# Side-chain replacements in a minibinder for an anti-sigma factor antagonist

The target was an anti-sigma factor antagonist from Streptomycetaceae.

Target sequence: MVSAQDGWPGSGSSGGGRFTVTARPGPEPGIVVVELAGELDHDTAEPLRTALDDAVASGARRILVDCAELLFCDSTGLNVLLRARLAAQDTEARVELVALRPQVARMLVITGAGAVFPRYASLGEALAGPRQE

Starting binder sequence: SMTKREQFLQLLEQMHQEVLARVQIEGINPEERTRRAKALYEKHKKAIEEFETDEQALEAFDTFIGKVIEVFA

Predicted complex (target, then binder):
């Protein structure tokens, strides 16, 4: 895996606007990091759906969705994440959420979705202690 | 060994129990919010039990999420 972070097929970001998605390989084989920024809703969700589909298709074992810059998420955004979780289950992969801001974390809590995604306070914590399932 | 429908039903129940717990923790109209949450759960559970395809179950699950958010609005 020489220069794997350079030229990763899913590493491009969506163009400007109020939501961006950037996918890149993690520091270990089998980890993909999907970085979100801005507002995830009905109008902006397609780039995320595409990035998650690509991550699952790549054979990733852990898909870490970094939400540090995710400012807003509605039910459409949550549904995209849940669909990816179920698709990942078919390949024995996991979708894990990282660094959720309080407003978005509340959405997960009130819908009960917080119980179905592993969550970490930071990318460093997620990478330091991978789950052994 | 679990079917996709069984996986959806298990997730729905898991999420529902967390919703009920959150209603009590917040304490805002808890009797009314509990009643609404239970009705949504039962309706969507029946929808998932009665459909034959994973995509139908997923659609019902997606609708459940949207309606639960409205309970807390």
């Amino acid at each position: 895996m020489v220069s794997a972070q350079d030229g990763w097929p899913g590493s491009g970001s969506s163009g400007g606007g109020r939501f961006t998605v950037t996918a890149r390989p993690g520091p270990e084989p089998g980890i993909v990091v999907v970085e979100l920024a801005g507002e995830l809703d009905h109008d902006t969700a397609e780039p995320l759906r595409t990035a998650l589909d690509d991550a699952v298709a790549s054979g990733a074992r852990r898909i870490l969705v970094d939400c540090a810059e995710l400012l807003f998420c509605d039910s459409t955004g949550l549904n995209v994440l849940l669909r990816a979780r179920l698709a990942a289950q078919d390949t024995e992969a996991r979708v894990e959420l990282v660094a959720l801001r309080p407003q978005v974390a509340r959405m997960l809590v009130i819908t009960g979705a917080g119980a179905v995604f592993p969550r970490y306070a930071s990318l460093g914590e997620a990478l330091a202690g991978p789950r052994q399932e | 060994s679990m079917t996709k429908r069984e996986q959806f039903l298990q997730l729905l129940e898991q999420m529902h129990q967390e919703v009920l717990a959150r209603v009590q923790i917040e304490g805002i109209n808890p009797e009314e919010r509990t009643r609404r949450a239970k009705a949504l759960y039962e309706k969507h559970k029946k929808a998932i039990e009665e459909f034959e395809t994973d995509e139908q179950a997923l659609e019902a699950f997606d609708t459940f999420i949207g309606k639960v958010i409205e309970v807390f609005a």

Every structure and effect reported here came from a model's prediction of the interface, not from measurement.

## 1. R22Q

R22, on the binder's first helix, rested against the target's V109 and I110. With glutamine in its place, the modelled interface improved, and this variant became the working design. Q22 kept only the contact with V109. A shorter, uncharged side chain may have been a better neighbour for this hydrophobic patch.

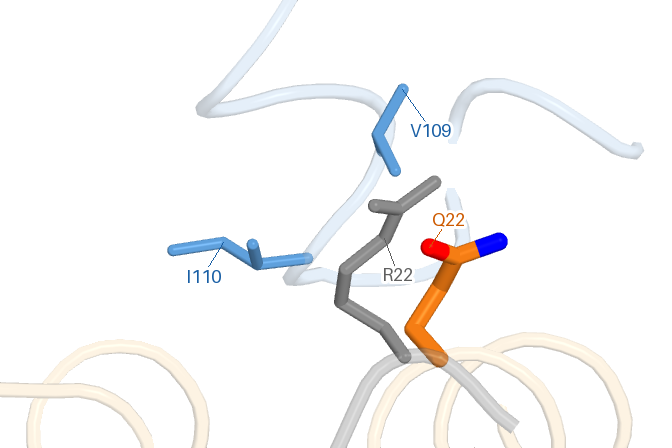
R22Q, with the old side chain in gray, the new one in orange, and target residues V109 and I110 in blue. Throughout, dashed lines are the polar contacts of just the one model drawn; only those that persist from model to model count as bonds in the text.

## 2. E55R

This step reversed the charge of E55, a residue on the binder's third helix with no consistent target contact. Predicted affinity fell sharply, and the replacement was dropped. The model could no longer place the binder with confidence. The target's R83 lay nearby, so repulsion between the two arginines was a plausible cause.

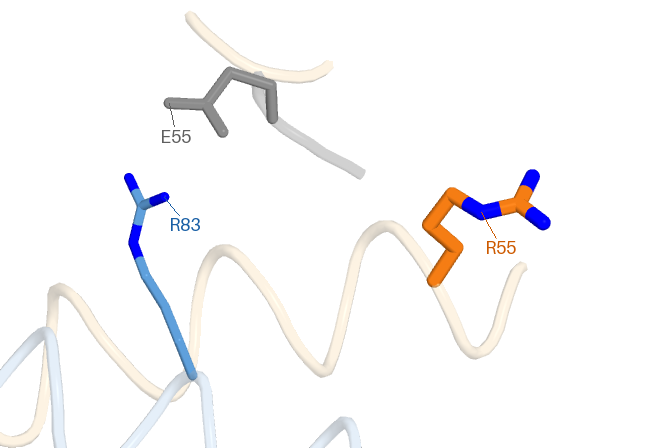
E55R overlaid on the working design's pose, beside target residue R83.

## 3. Q22E and D62E

Two binder residues became glutamate: Q22, which touched the target's V109, and D62, which met its N79 from the third helix. The modelled interface deteriorated badly, and neither replacement was kept. No reliable binding arrangement emerged. A charge beside valine or a longer acid crowding N79 could have been responsible, but the effects could not be separated.

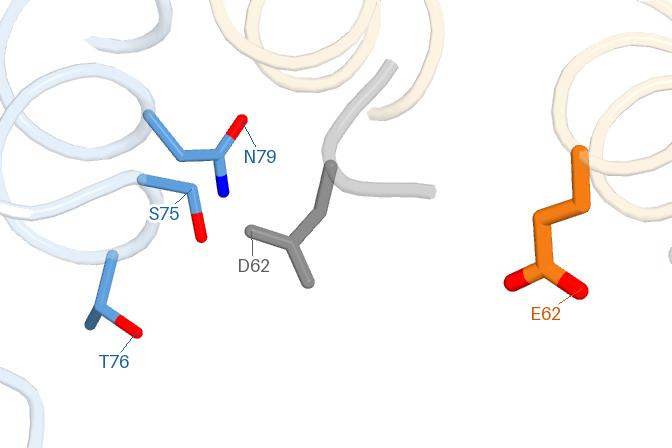
D62E overlaid on the working design's pose, with target residues S75, T76 and N79.

## 4. M15Y and I65Q

The binder's M15, on the first helix, nestled against target residues L82, G112 and A113. Its I65, on the third, met the target's S75, L78, L82 and T111. Replacing both brought a steep fall in predicted affinity, so the working design stood.

The variant's position on the target was uncertain. Tyrosine may have been too bulky for the space that flexible methionine filled, or glutamine too polar for its largely hydrophobic surroundings.

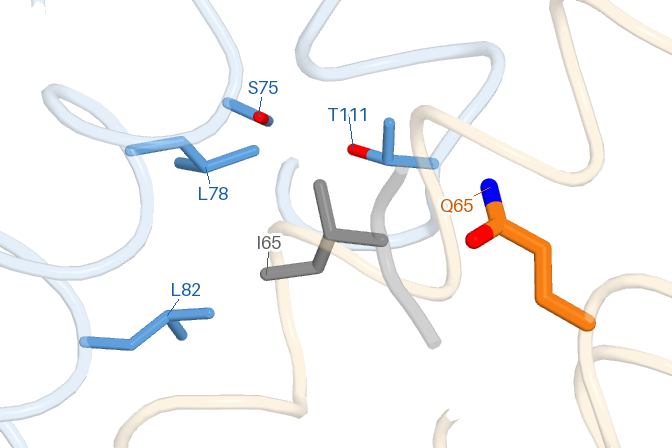
I65Q overlaid on the working design's pose, among target residues S75, L78, L82 and T111.

## 5. L11S and L58I

L11, on the binder's first helix, lay against the target's L82, L86 and V116, while L58, on the third, leaned on the target's R83. The modelled interface deteriorated severely with this pair, and both leucines stayed.

S11 formed a hydrogen bond to the target's R85, and I58 still touched R83. Elsewhere, the binder's D62 gained a backbone hydrogen bond to target N79, and its E18 lost contact with target A115. The likeliest explanation was that new hydrogen bonds could not make up for the hydrophobic packing of L11, although neither replacement was tested alone.

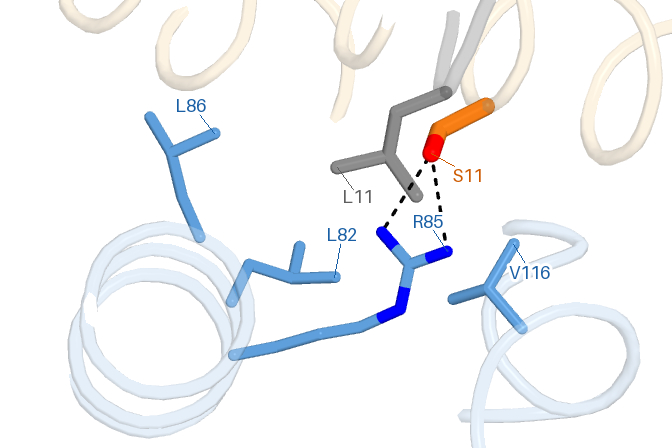
L11S with target residues L82, R85, L86 and V116.

## 6. E18A and I65V

Both replacements shortened a binder side chain. E18, on the first helix, had contacted the target's G112 and A115, and I65 its S75, L78, L82 and T111. Predicted affinity rose substantially, and both entered the working design.

A18 retained G112, while V65 exchanged L82 for the target's N79 and kept its other partners. Removing a charge beside the target's loop glycine may have helped, or valine may have fitted more comfortably while remaining hydrophobic. The gain belonged to the pair.

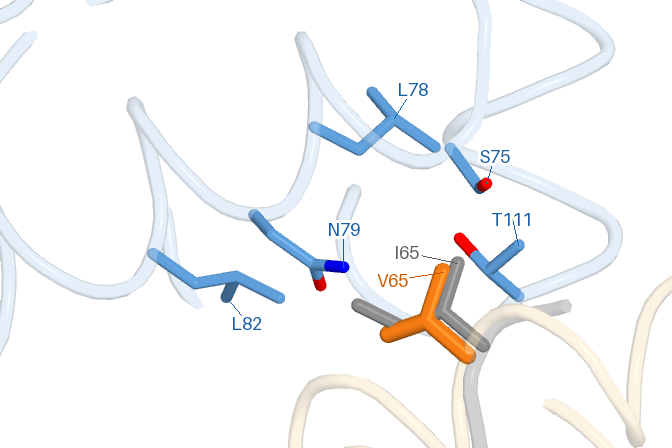
I65V among target residues S75, L78, N79, L82 and T111.

## 7. E26N

E26, far along the binder's first helix, formed a salt bridge with the target's R106. When it became asparagine, predicted affinity fell, so glutamate was retained. N26 had no lasting partner, and the binder's F72 also lost its contact with target I110. The shorter, neutral amide probably lacked both the reach and the charge to secure this end of the interface.

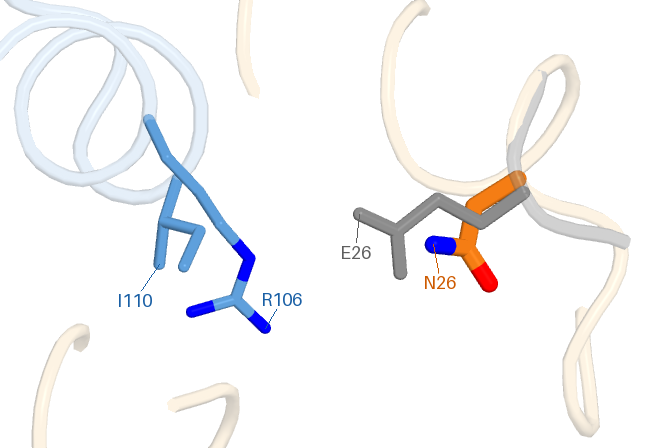
E26N with target residues R106 and I110.

## 8. Q7H and M15Y

On the binder's first helix, Q7 touched the target's Q89, and M15 still sat against its L82, G112 and A113. With histidine and tyrosine there, the modelled interface deteriorated greatly, and the pair was discarded. The prediction gave no dependable pose. Tyrosine at position 15 was shared with step 4, which made it the main suspect, though it had a companion replacement both times.

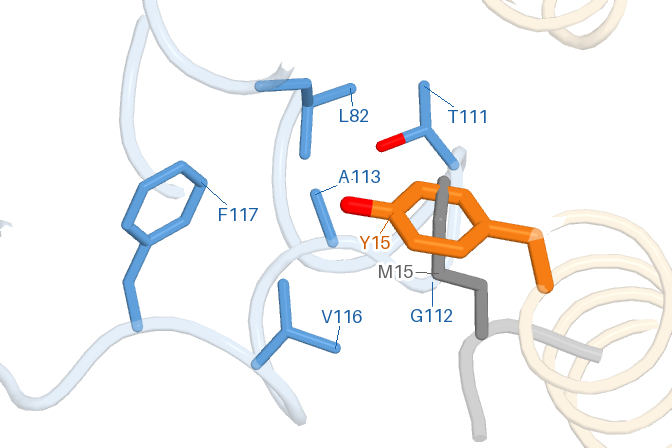
M15Y among target residues L82, T111, G112, A113, V116 and F117.

## 9. F8I and F51A

This step replaced two binder phenylalanines. F8, on the first helix, rested on the target's L86, whereas F51 sat in a loop without regular target contact. The modelled interface improved, and both replacements were carried forward.

I8 only grazed L86, and A51 remained out of contact, but the binder's K4 gained a hydrogen bond to the L86 backbone. Less bulk may have let the helix settle differently, though the contacts did not reveal which replacement mattered.

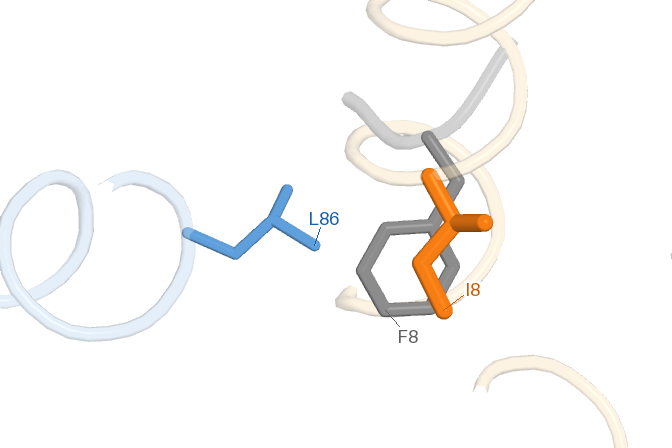
F8I beside target residue L86.

## 10. Q10R and A18L

Along the binder's first helix, Q10 brushed the target's Q89 and A18 touched its G112. Predicted affinity held about level after both were replaced, and the working design was left alone.

R10 found no stable partner, while L18 reached both G112 and the target's A115. Target T111 gained a contact with binder M15 but lost one with binder V68, and the binder's L11 parted from target R85. These shifts may have cancelled out. Position 18 apparently had room for more than alanine.

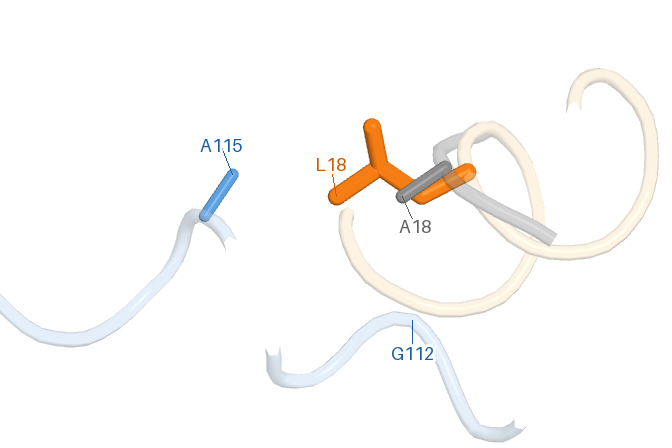
A18L with target residues G112 and A115.

## 11. E55Q

By now, the binder's E55 formed a salt bridge with the target's R83. Neutralising it left the modelled interface about as good as before, and the replacement was not adopted. Q55 made only glancing contact with R83, while the binder's V65 picked up target S75. Together with step 2, this suggested that avoiding a positive residue here mattered more than keeping a negative one.

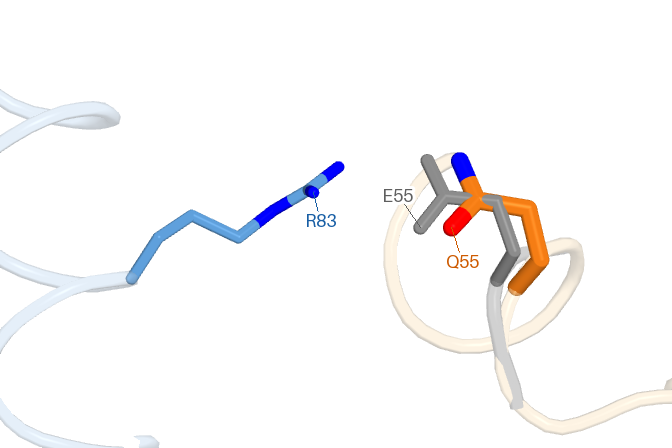
E55Q beside target residue R83.

## 12. F61L

F61, on the binder's third helix, pressed against the target's L82. Leucine made little difference to predicted affinity, so phenylalanine stayed. L61 merely skimmed the target's L86, but the binder's I8 and Q14 gained packing against target L86 and V116, respectively. Those contacts may have compensated for the missing ring.

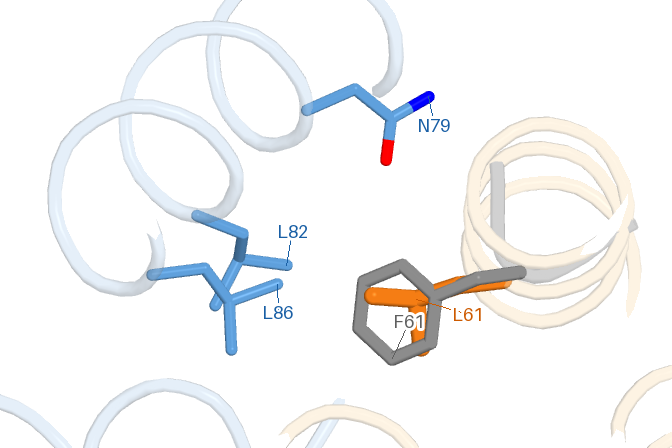
F61L with target residues N79, L82 and L86.

## 13. E59T and D62N

Two acids on the binder's third helix became neutral. E59 had lightly touched the target's R83, while D62 had a salt bridge to R83, plus packing and a backbone hydrogen bond with target N79. Predicted affinity was essentially unchanged, and neither replacement was kept.

T59 had no persistent contact. N62 lost the salt bridge but preserved both interactions with N79, and the binder's I8, Q14 and V65 gained packing. Asparagine is close to aspartate in size, so fit against N79 may have counted for more than charge.

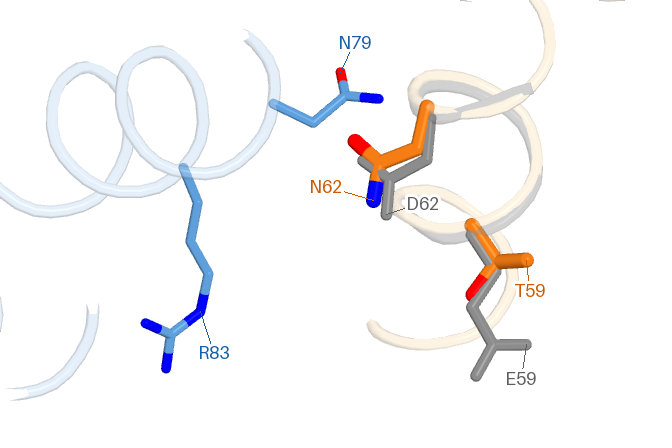
D62N and E59T with target residues N79 and R83.

## 14. Q7K

The binder's Q7 lay against the target's Q89 and hydrogen-bonded to its D90. With lysine, the modelled interface neither improved nor deteriorated appreciably, and glutamine remained. K7 kept the Q89 contact and formed a salt bridge with D90, but the binder's K4 lost its hydrogen bond to the backbone of target L86. One polar interaction seemed to have been traded for another.

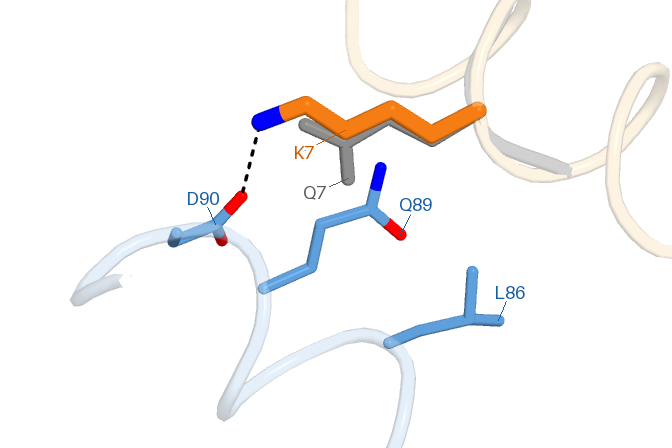
Q7K with target residues L86, Q89 and D90.

## 15. K4V

K4, near the start of the binder's first helix, made that backbone hydrogen bond and a salt bridge with the target's D90. Predicted affinity scarcely moved with valine, which was not carried forward. V4 made no sustained contact, while the binder's Q14 and V65 gained packing on target V116 and L82, respectively. The lysine's bonds may have been worth little, as is common at interface edges where water competes for polar groups.

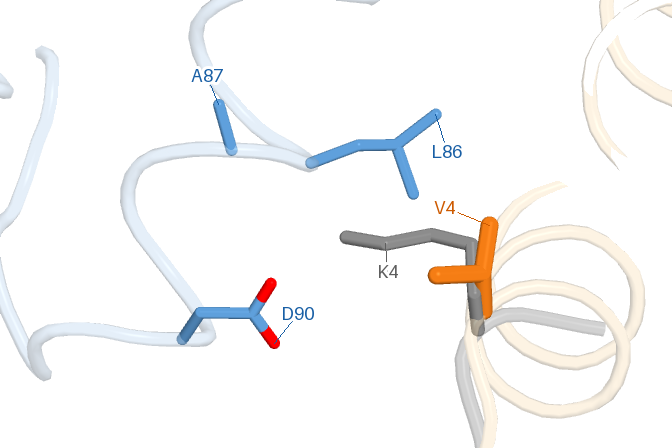
K4V with target residues L86, A87 and D90.

## 16. M15F and G66S

The binder's M15 contacted target residues L82, G112 and A113, while G66, on the third helix, just reached the target's S75. Predicted affinity fell a long way with the two replacements, and both were rejected.

F15 touched L82, A113 and the target's T111 but no longer G112, and S66 brushed S75 and target N79. The target's I110 lost its contact with binder I69 and gained one with binder Q22. A rigid ring at position 15 may have shifted the binder, consistent with both tyrosine variants, though the serine could also have contributed.

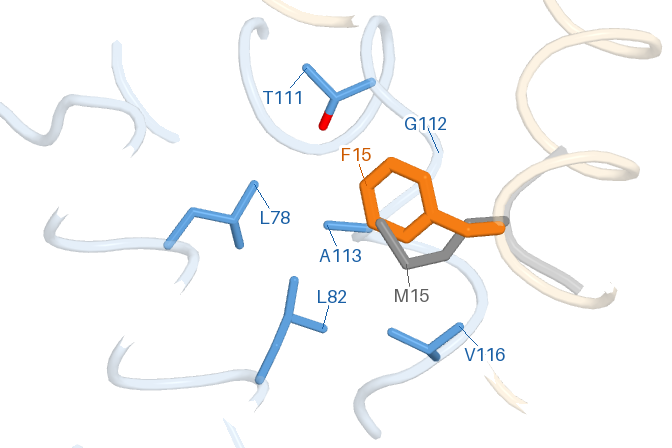
M15F among target residues L78, L82, T111, G112, A113 and V116.

## 17. L58V

The binder's L58 leaned on the target's R83. Shortening it to valine left predicted affinity roughly where it was, and leucine was retained. V58 still reached R83, and the binder's I8 and Q14 gained contacts with target L86 and V116, respectively. Tolerance of valine here strengthened the inference that L11S had done the damage in step 5.

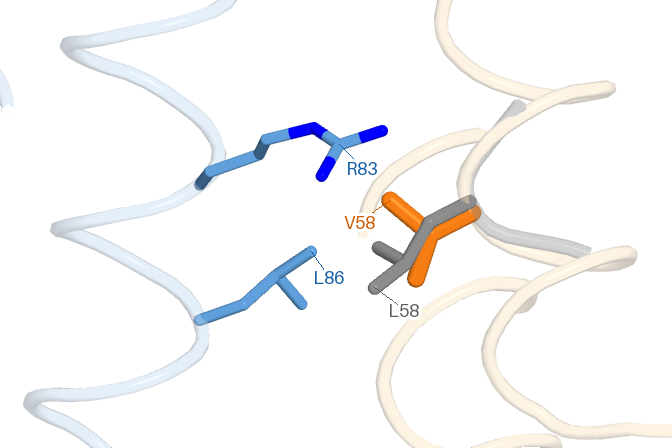
L58V with target residues R83 and L86.

## The best design and what the predictions favored

The top-ranked design came from step 9 and carried F8I, E18A, R22Q, F51A and I65V. Its interface was modelled with confidence, and its predicted affinity was far above that of the start.

Final binder sequence: SMTKREQILQLLEQMHQAVLAQVQIEGINPEERTRRAKALYEKHKKAIEEAETDEQALEAFDTFVGKVIEVFA

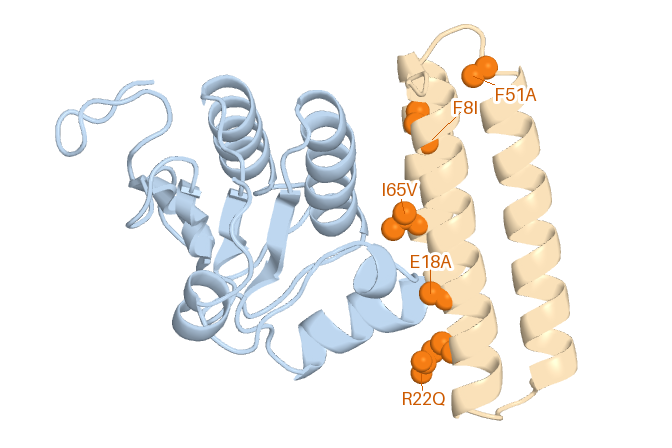
The final complex, with the target in pale blue, the binder in pale orange, and side chains that differ from the start as orange spheres.

The predictions favored a hydrophobic face built from the binder's first and third helices. Leucine at 11 covered the target's R85, L86 and V116, flexible methionine at 15 fitted its L82, G112 and A113, and compact valine at 65 met its L78 and N79. The binder's V19, V68, I69 and F72 extended the packing around target I110 and T111, but were never varied.

Around that core, the predictions favored glutamate at binder position 26 to pair with target R106, and neutral glutamine over arginine at 22. Aspartate or asparagine served at 62, and alanine or leucine at 18. Smaller hydrophobic residues were tolerated at 58 and 61, and the salt bridges from 4, 55 and 62 each appeared dispensable.

The clearest things to avoid were arginine at binder position 55 and loss of the salt bridge from 26. On the less direct evidence of paired replacements, the predictions also disfavored aromatic rings at 15, polar side chains at 11 or 65, and glutamates at 22 and 62 together.